# Tuning a minibinder against a bacterial acetyltransferase

The target is a bacterial protein acetyllysine N-acetyltransferase, or possibly one domain of it: MTDKYLKILEKIQEADSIVIGASNGLSISEGYNIFVDDLSFRENFGDFREKYNFYNIIQGCFYSYPSEEEKWTFFSRMFEYFLYDKKPSMIMKNLYKLVKDKNYFVVTSNIDDHFTLSGFSKERLFEIEGNCRYLQCSDVCHDKIYFGDEILSKMAENQDNGKIPLELIPKCPKCGGKMQVHIEIDRSFLKDQSWQSSYKGYQDFINNSHNKKLVFLELGVGAKNQMIKAPFMNLVNHEKQATYITVNKGEIYIPNEIYAKSIGIDDDIEKVLRQLVKMKQSV

The starting design is a 90-residue minibinder: MGDDDDIMDLADFLAAILGDYRHDNPHVREDLQEFKDELIEALRQGNFPDLRHALYEILKQLRDFLGIDDDEFDRLYDAAEEAFDDLRDQ

Folding the sequences together gives this model.
């Protein structure tokens, strides 16, 4: 245990470049498990649970709502659930402390905006599946996303019997059609100019790290998220000075081809990050 | 007959895709199998939100990491949605 943590710190300290990959396991360690019918879901979405017979947030995202009012009731509340009056978690503060002075890039499938909330640079962040603070035209009639904090908050605060008044329902400012949150839940997901720039930034970061000491720090990325895991494993296999570090509770997989270049920790991400920061401060 | 036959048809479709891909990207194949298993379970439970989620995740990985183009993505999406609608209407 201690030897693994010391080795991880050594690799991070020596790294020329760090790529952080993060998915649902990081959100779960922060207390946001979108896949379970837990107390947090029941307290925040119990009316949806009763009315629609779905039992977790991801089911709510993929539910076919009968009206725009009901759709926006769910998505505005999901926005509040992730972001209302939120401060950076200690997990995210500790991650930031570990990497803030390094040449880092973040790639995440999380849609909760918690990297930006925690001080990570937007120019060094690729949100693969979008961000719940932004809106897009459902018909993808034009290449623009809209910051949604004000309208999402207003919708969340003005729900009557689990429905938003018709006059608060967002309409596309160009075509007058329906809008949706800018997250990838169907093929209408708009890979707009900002998404493409972030993807380009990630590709450039990788290319600029060729033949350097490159660390992949994978946090809470399970088998279902090959968008992050597969590129990391392929790059570690081909880059001579690359190290793969993966932290995920209950699910660690390291292929034989990269085993000697890898460090896996099957433990709570909160505990691991806290210990790494504690040890860094003692050095 | 219909639900079980449709589940087997979709499972055979996914198995063929995964078999074709295994030579090119062995690291990705195992995780597609897990999404396939979740899709099959969602079909058996009649859980349409979970079905849509699992289906979309598989198609994203095919598009983003397995080299299918937008036209093939759309064809696969449409075929899967049609099969899904057939199951729901029964």
């Amino acid at each position: 245990m201690t030897d693994k943590y010391l080795k991880i710190l050594e690799k991070i300290q020596e790294a020329d470049s760090i790529v952080i990959g993060a998915s649902n396991g990081l959100s779960i360690s922060e207390g946001y498990n979108i896949f379970v019918d837990d107390l947090s879901f029941r307290e925040n979405f119990g009316d949806f649970r009763e009315k629609y017979n779905f039992y977790n947030i991801i089911q709510g995202c993929f539910y076919s709502y009968p009206s725009e009012e009901e759709k926006w009731t769910f998505f505005s509340r999901m926005f509040e659930y992730f972001l209302y009056d939120k401060k950076p978690s200690m997990i995210m503060k500790n991650l930031y402390k570990l990497v803030k002075d390094k040449n880092y890039f973040v790639v995440t499938s999380n849609i909760d905006d918690h990297f930006t909330l925690s001080g990570f640079s937007k120019e060094r962040l690729f949100e693969i599946e979008g961000n719940c603070r932004y809106l897009q035209c459902s018909d993808v009639c034009h290449d623009k996303i809209y910051f949604g904090d004000e309208i999402l908050s207003k919708m969340a605060e003005n729900q009557d019997n689990g429905k938003i008044p018709l006059e608060l329902i967002p309409k596309c400012p160009k075509c007058g059609g329906k809008m949706q949150v800018h997250i990838e839940i169907d093929r209408s997901f708009l890979k707009d100019q900002s998404w493409q720039s972030s993807y380009k930034g990630y590709q450039d970061f990788i290319n600029n790290s060729h033949n350097k000491k490159l660390v992949f720090l994978e946090l809470g990325v399970g088998a279902k998220n090959q968008m992050i895991k597969a590129p990391f494993m392929n790059l570690v296999n081909h880059e001579k000075q690359a190290t793969y570090i993966t932290v995920n509770k209950g699910e660690i997989y390291i292929p034989n081809e990269i085993y000697a270049k890898s460090i896996g920790i099957d433990d709570d991400i909160e505990k691991v990050l806290r210990q790494l920061v504690k040890m860094k401060q003692s050095v | 007959m219909g639900d079980d036959d449709d589940i087997m048809d979709l499972a055979d479709f996914l198995a063929a895709i995964l078999g074709d891909y295994r030579h090119d990207n062995p690291h990705v194949r195992e995780d597609l199998q897990e999404f396939k298993d979740e899709l099959i379970e969602a079909l058996r439970q009649g859980n349409f939100p979970d079905l849509r989620h699992a289906l979309y995740e598989i198609l994203k990985q095919l598009r983003d990491f397995l080299g299918i183009d937008d036209d093939e993505f759309d064809r696969l999406y449409d075929a899967a949605e049609e099969a899904f609608d057939d199951l729901r209407d029964q």

The site spans target helices and loops. Binder helix 2 lies near target K224 and Q226, helix 3 runs from target F62 past E184 to M227, and helix 4 meets target R187. All structures and binding effects here are computed rather than measured, and may be mistaken. Each candidate is built from and compared with the working design, the best so far.

## Helix 3 and its neighbors

The first candidate, E30->I/Y56->E, is predicted to weaken binding greatly. Binder E30 only grazes target Y253, whereas Y56 rests along the target's E184–R187 loop, hydrogen bonding to E184 and the D186 backbone. The mutant cannot be placed reliably. Replacing a ring with an acid beside two acids is the likelier cause, though the mutations are not separated.

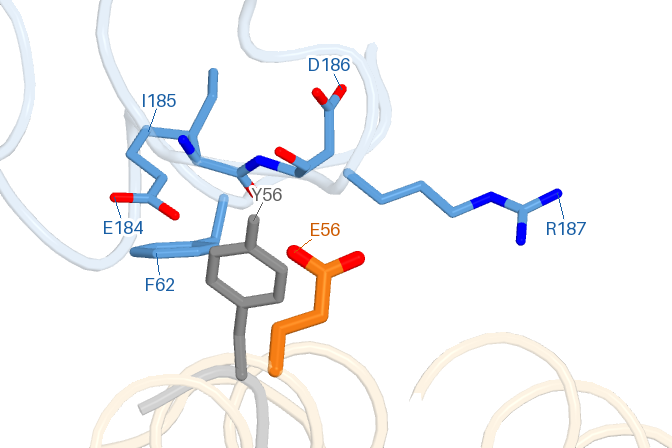
Y56->E beside target F62 and E184–R187, with the old side chain gray, the new one orange and target residues blue. Dashes in these pictures mark polar contacts in a single prediction; the description keeps to bonds found in a majority of the models.

With D64->F, predicted binding is reduced. The new ring presses against target M227, which the aspartate hardly reached, but binder F65 loses its packing with M227, as does binder D31 with target Q226. The added bulk may displace existing contacts.

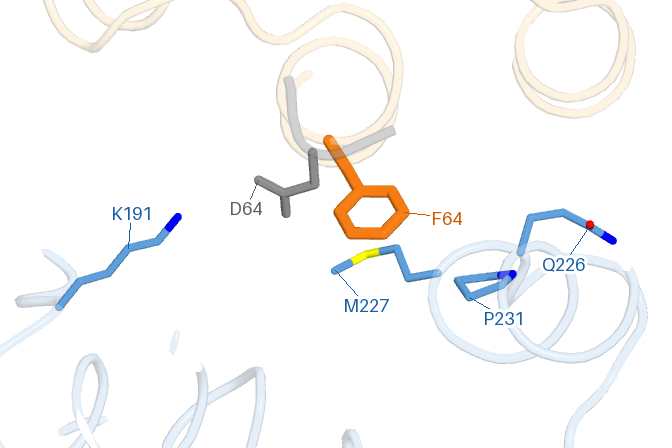
D64->F near target K191, Q226, M227 and P231.

Q61->N is predicted to strengthen binding and joins the working design. The shorter amide gives up a hydrogen bond to the target K224 backbone and keeps no stable contact. Elsewhere, binder D31 loses its hydrogen bond to target Q226, while binder F73 settles against target R187. These contacts do not clearly explain the gain.

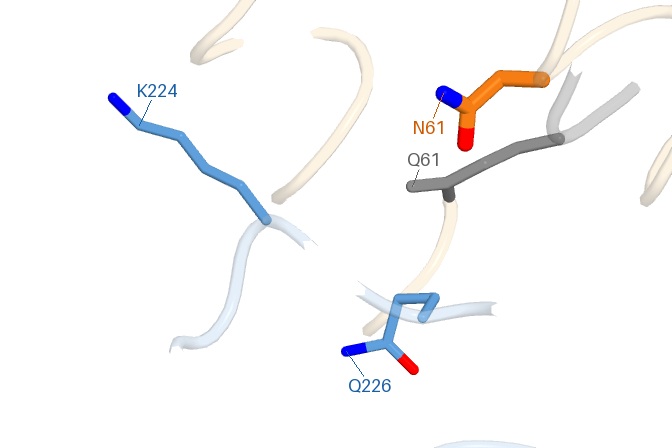
Q61->N beside target K224 and Q226.

Predicted binding improves with E38->D/D74->N, and both are carried forward. Binder position 38 keeps its salt bridge to target K224 using a shorter acid, while position 74 trades a salt bridge with target R187 for a hydrogen bond. Either mutation, or both, could be responsible.

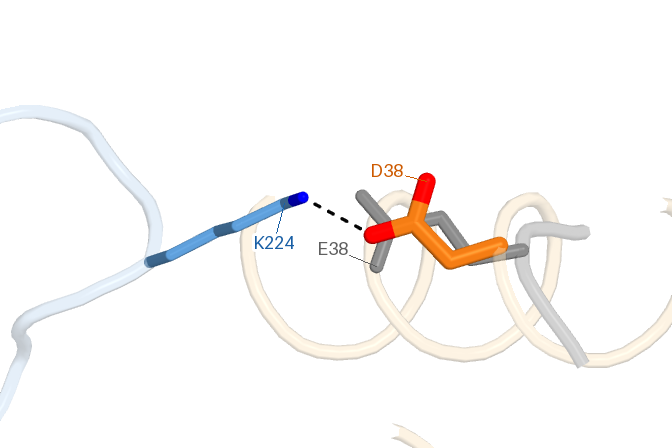
E38->D facing target K224.

## Around target F62

Y56->M leaves predicted binding essentially unchanged, so tyrosine stays. Methionine lacks the hydrogen bonds to target E184 and D186, but still lies along E184–D186 and also reaches target F62, while helix 4 contacts shift. Packing may therefore matter more here than the hydroxyl.

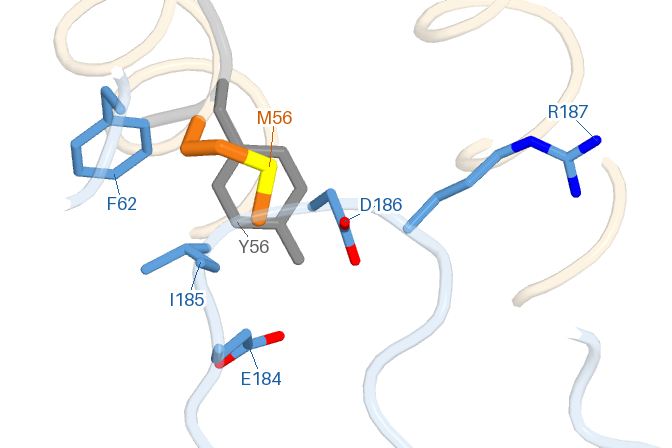
Y56->M among target F62 and E184–R187.

R52->A sharply reduces predicted binding. The binder arginine leans on target F62 and hydrogen bonds to target S64, and with alanine no dependable complex emerges. A methyl group is probably too short to replace either interaction.

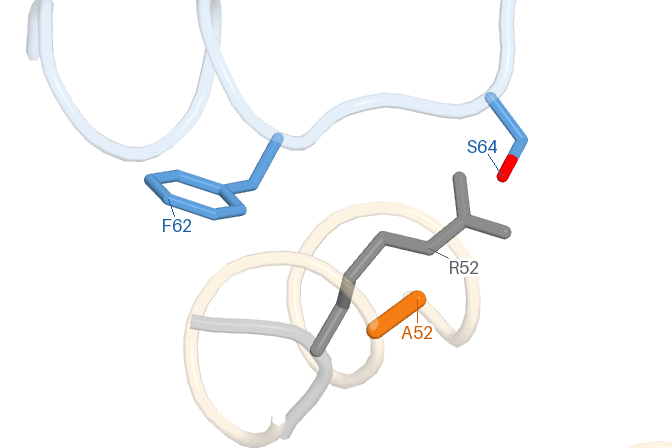
R52->A laid onto the earlier design's pose, beside target F62 and S64.

For H53->V, predicted binding is greatly reduced. The histidine sits against target I58 and F62, while the valine mutant's placement is uncertain. The patch seems to need more than hydrophobicity: valine has less reach than a ring, and its branching suits helices poorly.

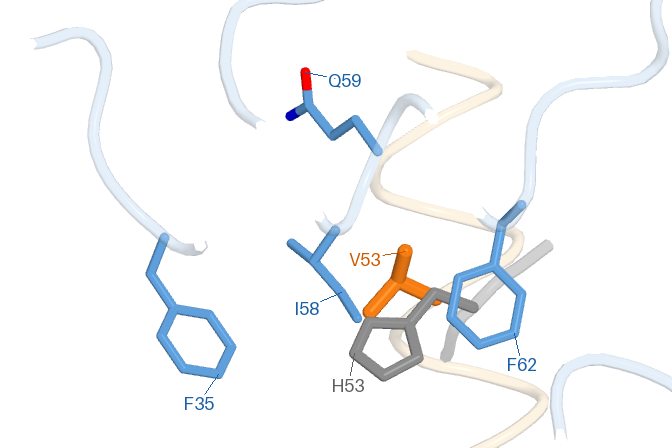
H53->V near target F35, I58, Q59 and F62.

The pair R52->I/N61->E is predicted to weaken binding substantially. Isoleucine scarcely reaches target F62 and S64, losing arginine's packing and hydrogen bond. Binder E61 gains packing with target Q226, and binder H27 with target M233. The loss of arginine plausibly dominates, given the alanine result, although E61 may contribute.

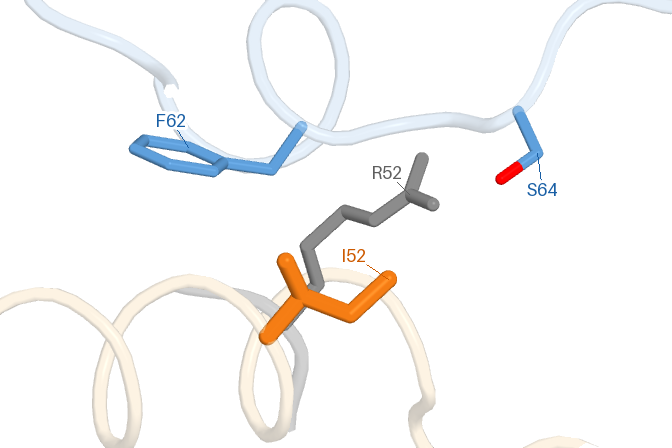
R52->I beside target F62 and S64.

## Along the target's loops

Combining R52->G/F65->L lowers predicted binding steeply. Binder F65 normally contacts target Q226 and M227, but this candidate yields no trustworthy arrangement. Glycine removes the arginine side chain and tends to loosen helices, which could suffice, so leucine's own effect remains unknown.

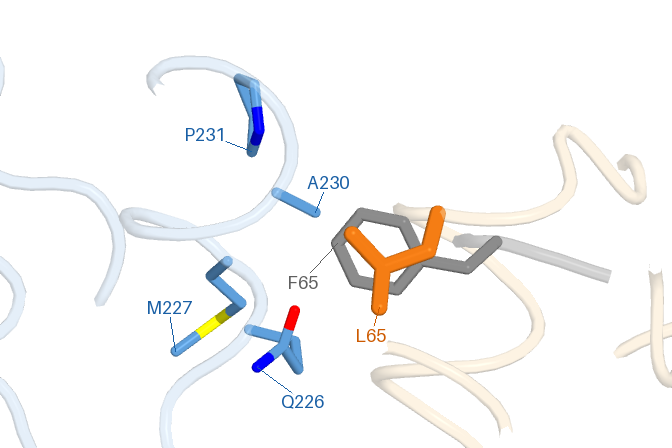
F65->L near target Q226, M227, A230 and P231.

K60->E/F65->Y is predicted to weaken binding severely. In the working design, binder K60 forms a salt bridge with target E129 and lies against target E184, while F65 covers target Q226 and M227. The new contacts cannot be assigned. Glutamate between two acids suggests repulsion, but this pair alone cannot establish that.

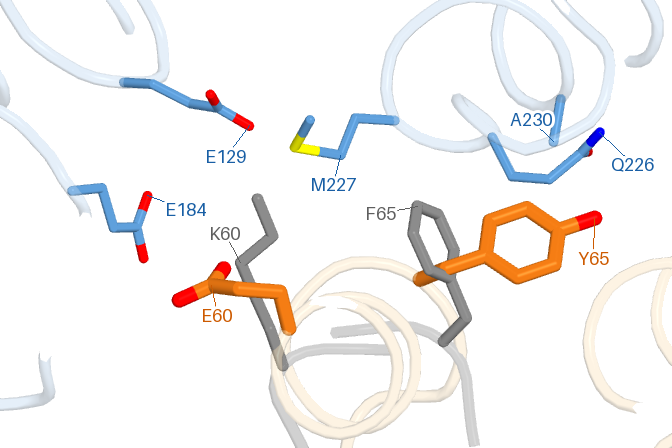
K60->E/F65->Y with target E129, E184, Q226, M227 and A230.

With F35->D/N74->Q, predicted binding falls a long way. Binder F35 rests against target K224, which aspartate only brushes. Binder Q74 preserves the hydrogen bond to target R187, though neighboring F73 loses its packing there. Lost aromatic packing may outweigh the gains, including a hydrogen bond from binder D31 to the target K224 backbone, but neither mutation is isolated.

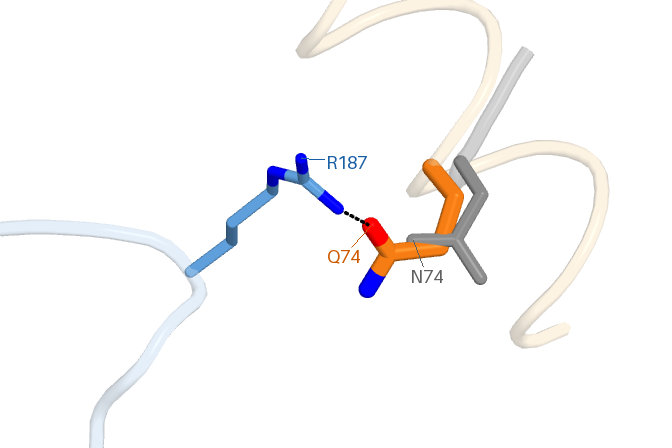
N74->Q facing target R187.

N47->E, in a binder loop, greatly reduces predicted binding. The asparagine makes only glancing contact with target Q59, and the mutant has no reliable bound model. So slight a contact does not explain so large a loss.

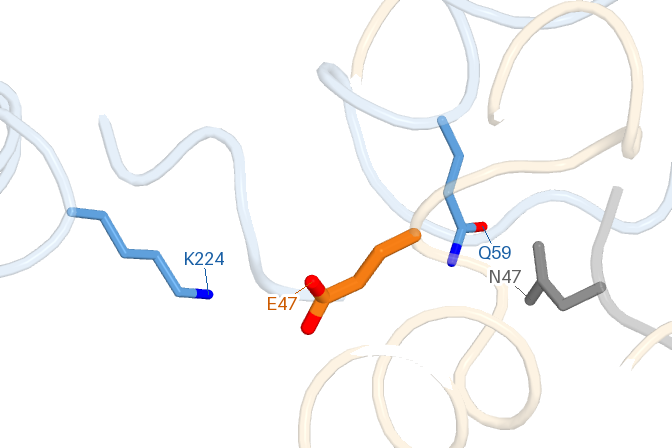
N47->E laid onto the earlier design's pose, with target Q59 and K224.

On its own, F65->Y leaves predicted binding about level and is not kept. Tyrosine retains the packing with target Q226 and M227 and adds hydrogen bonds to their backbones, perhaps only repaying the cost of shedding water. This points to K60->E as the damaging half of the earlier pair.

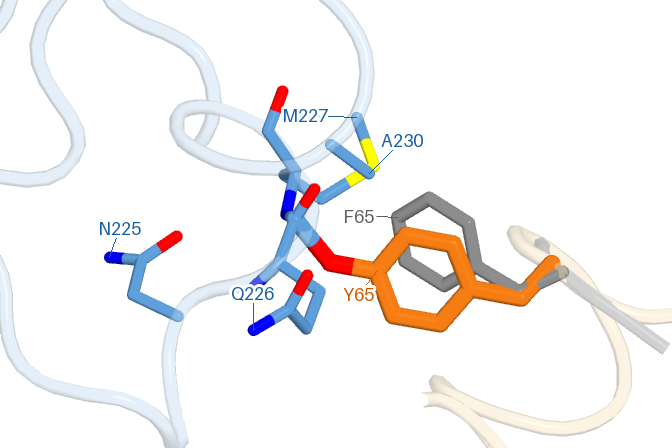
F65->Y near target N225, Q226, M227 and A230.

## Helices 2 and 4, at target K224 and R187

D38->Y is predicted to weaken binding markedly. The salt bridge to target K224 disappears, and tyrosine finds no lasting partner. Since glutamate and aspartate both form that bridge, negative charge appears to be the useful feature.

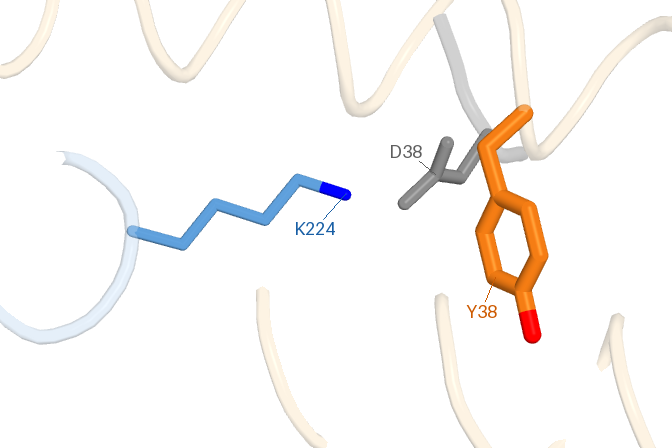
D38->Y beside target K224.

Predicted binding is much reduced by R29->E/Y77->W. Binder R29 has no consistent target contact, while Y77 lies against target R187. The mutant's position is unresolved. Tryptophan might fit poorly, or the charge reversal might unsettle an already acidic binder.

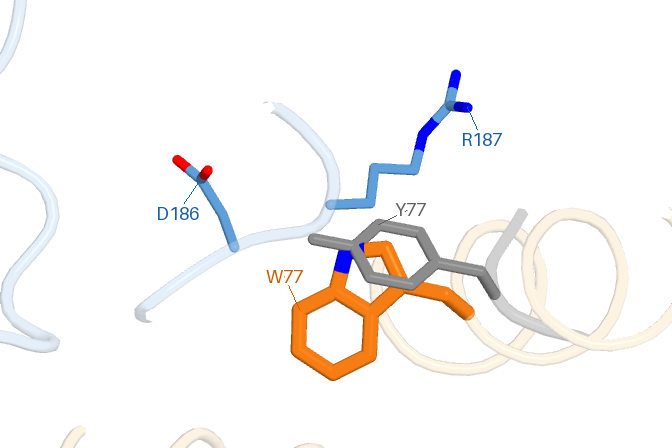
Y77->W near target D186 and R187.

D31->A improves predicted binding and is kept. The aspartate contacts target K224 and Q226, whereas alanine touches only K224, so added contact is not the explanation. Alanine may help by favoring the helix and removing a charge that has no salt-bridge partner on the target.

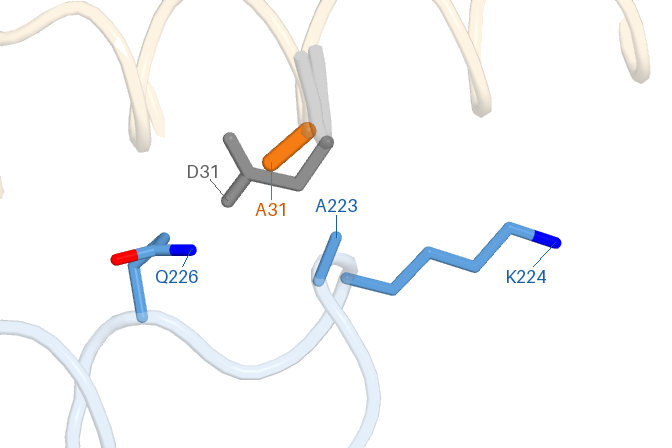
D31->A beside target A223, K224 and Q226.

## The whole interface

The best design carries D31->A/E38->D/Q61->N/D74->N. Its interface is modelled with confidence, and its predicted binding is greatly improved over the start.

Its sequence is: MGDDDDIMDLADFLAAILGDYRHDNPHVREALQEFKDDLIEALRQGNFPDLRHALYEILKNLRDFLGIDDDEFNRLYDAAEEAFDDLRDQ

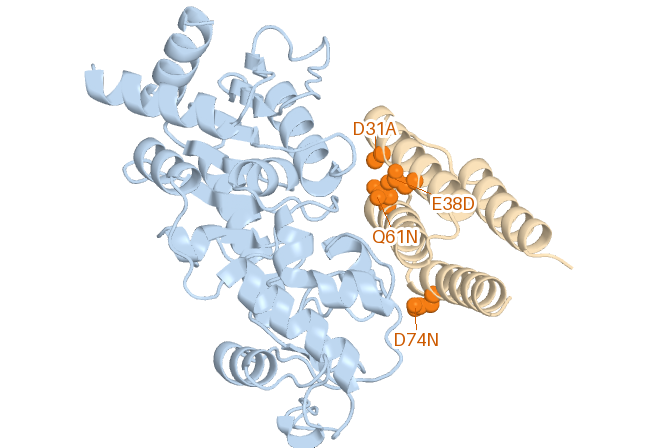
The final complex, with the target pale blue, the binder pale orange and side chains that differ from the start as orange spheres.

The predictions favor a binder anchored by helix 3, with R52 reaching target F62 and S64, the H53 ring against target I58 and F62, and positive K60 between target E129 and E184. Binder position 56 suits a large uncharged side chain, tyrosine or methionine, and position 65 accepts phenylalanine or tyrosine.

Near target K224, they favor a binder with an acid at 38, alanine at 31, asparagine at 61 and probably an aromatic ring at 35. Target R187 is met by binder F73, Y77 and D78, with a neutral amide acceptable at 74.

They argue against shortening binder R52 or H53, placing acids opposite the target's E129, E184 and D186, adding rings at binder positions 38 or 64, and putting glutamate at 47. Overall, predicted binding benefits from modest trimming and charge adjustment around anchors that stay intact.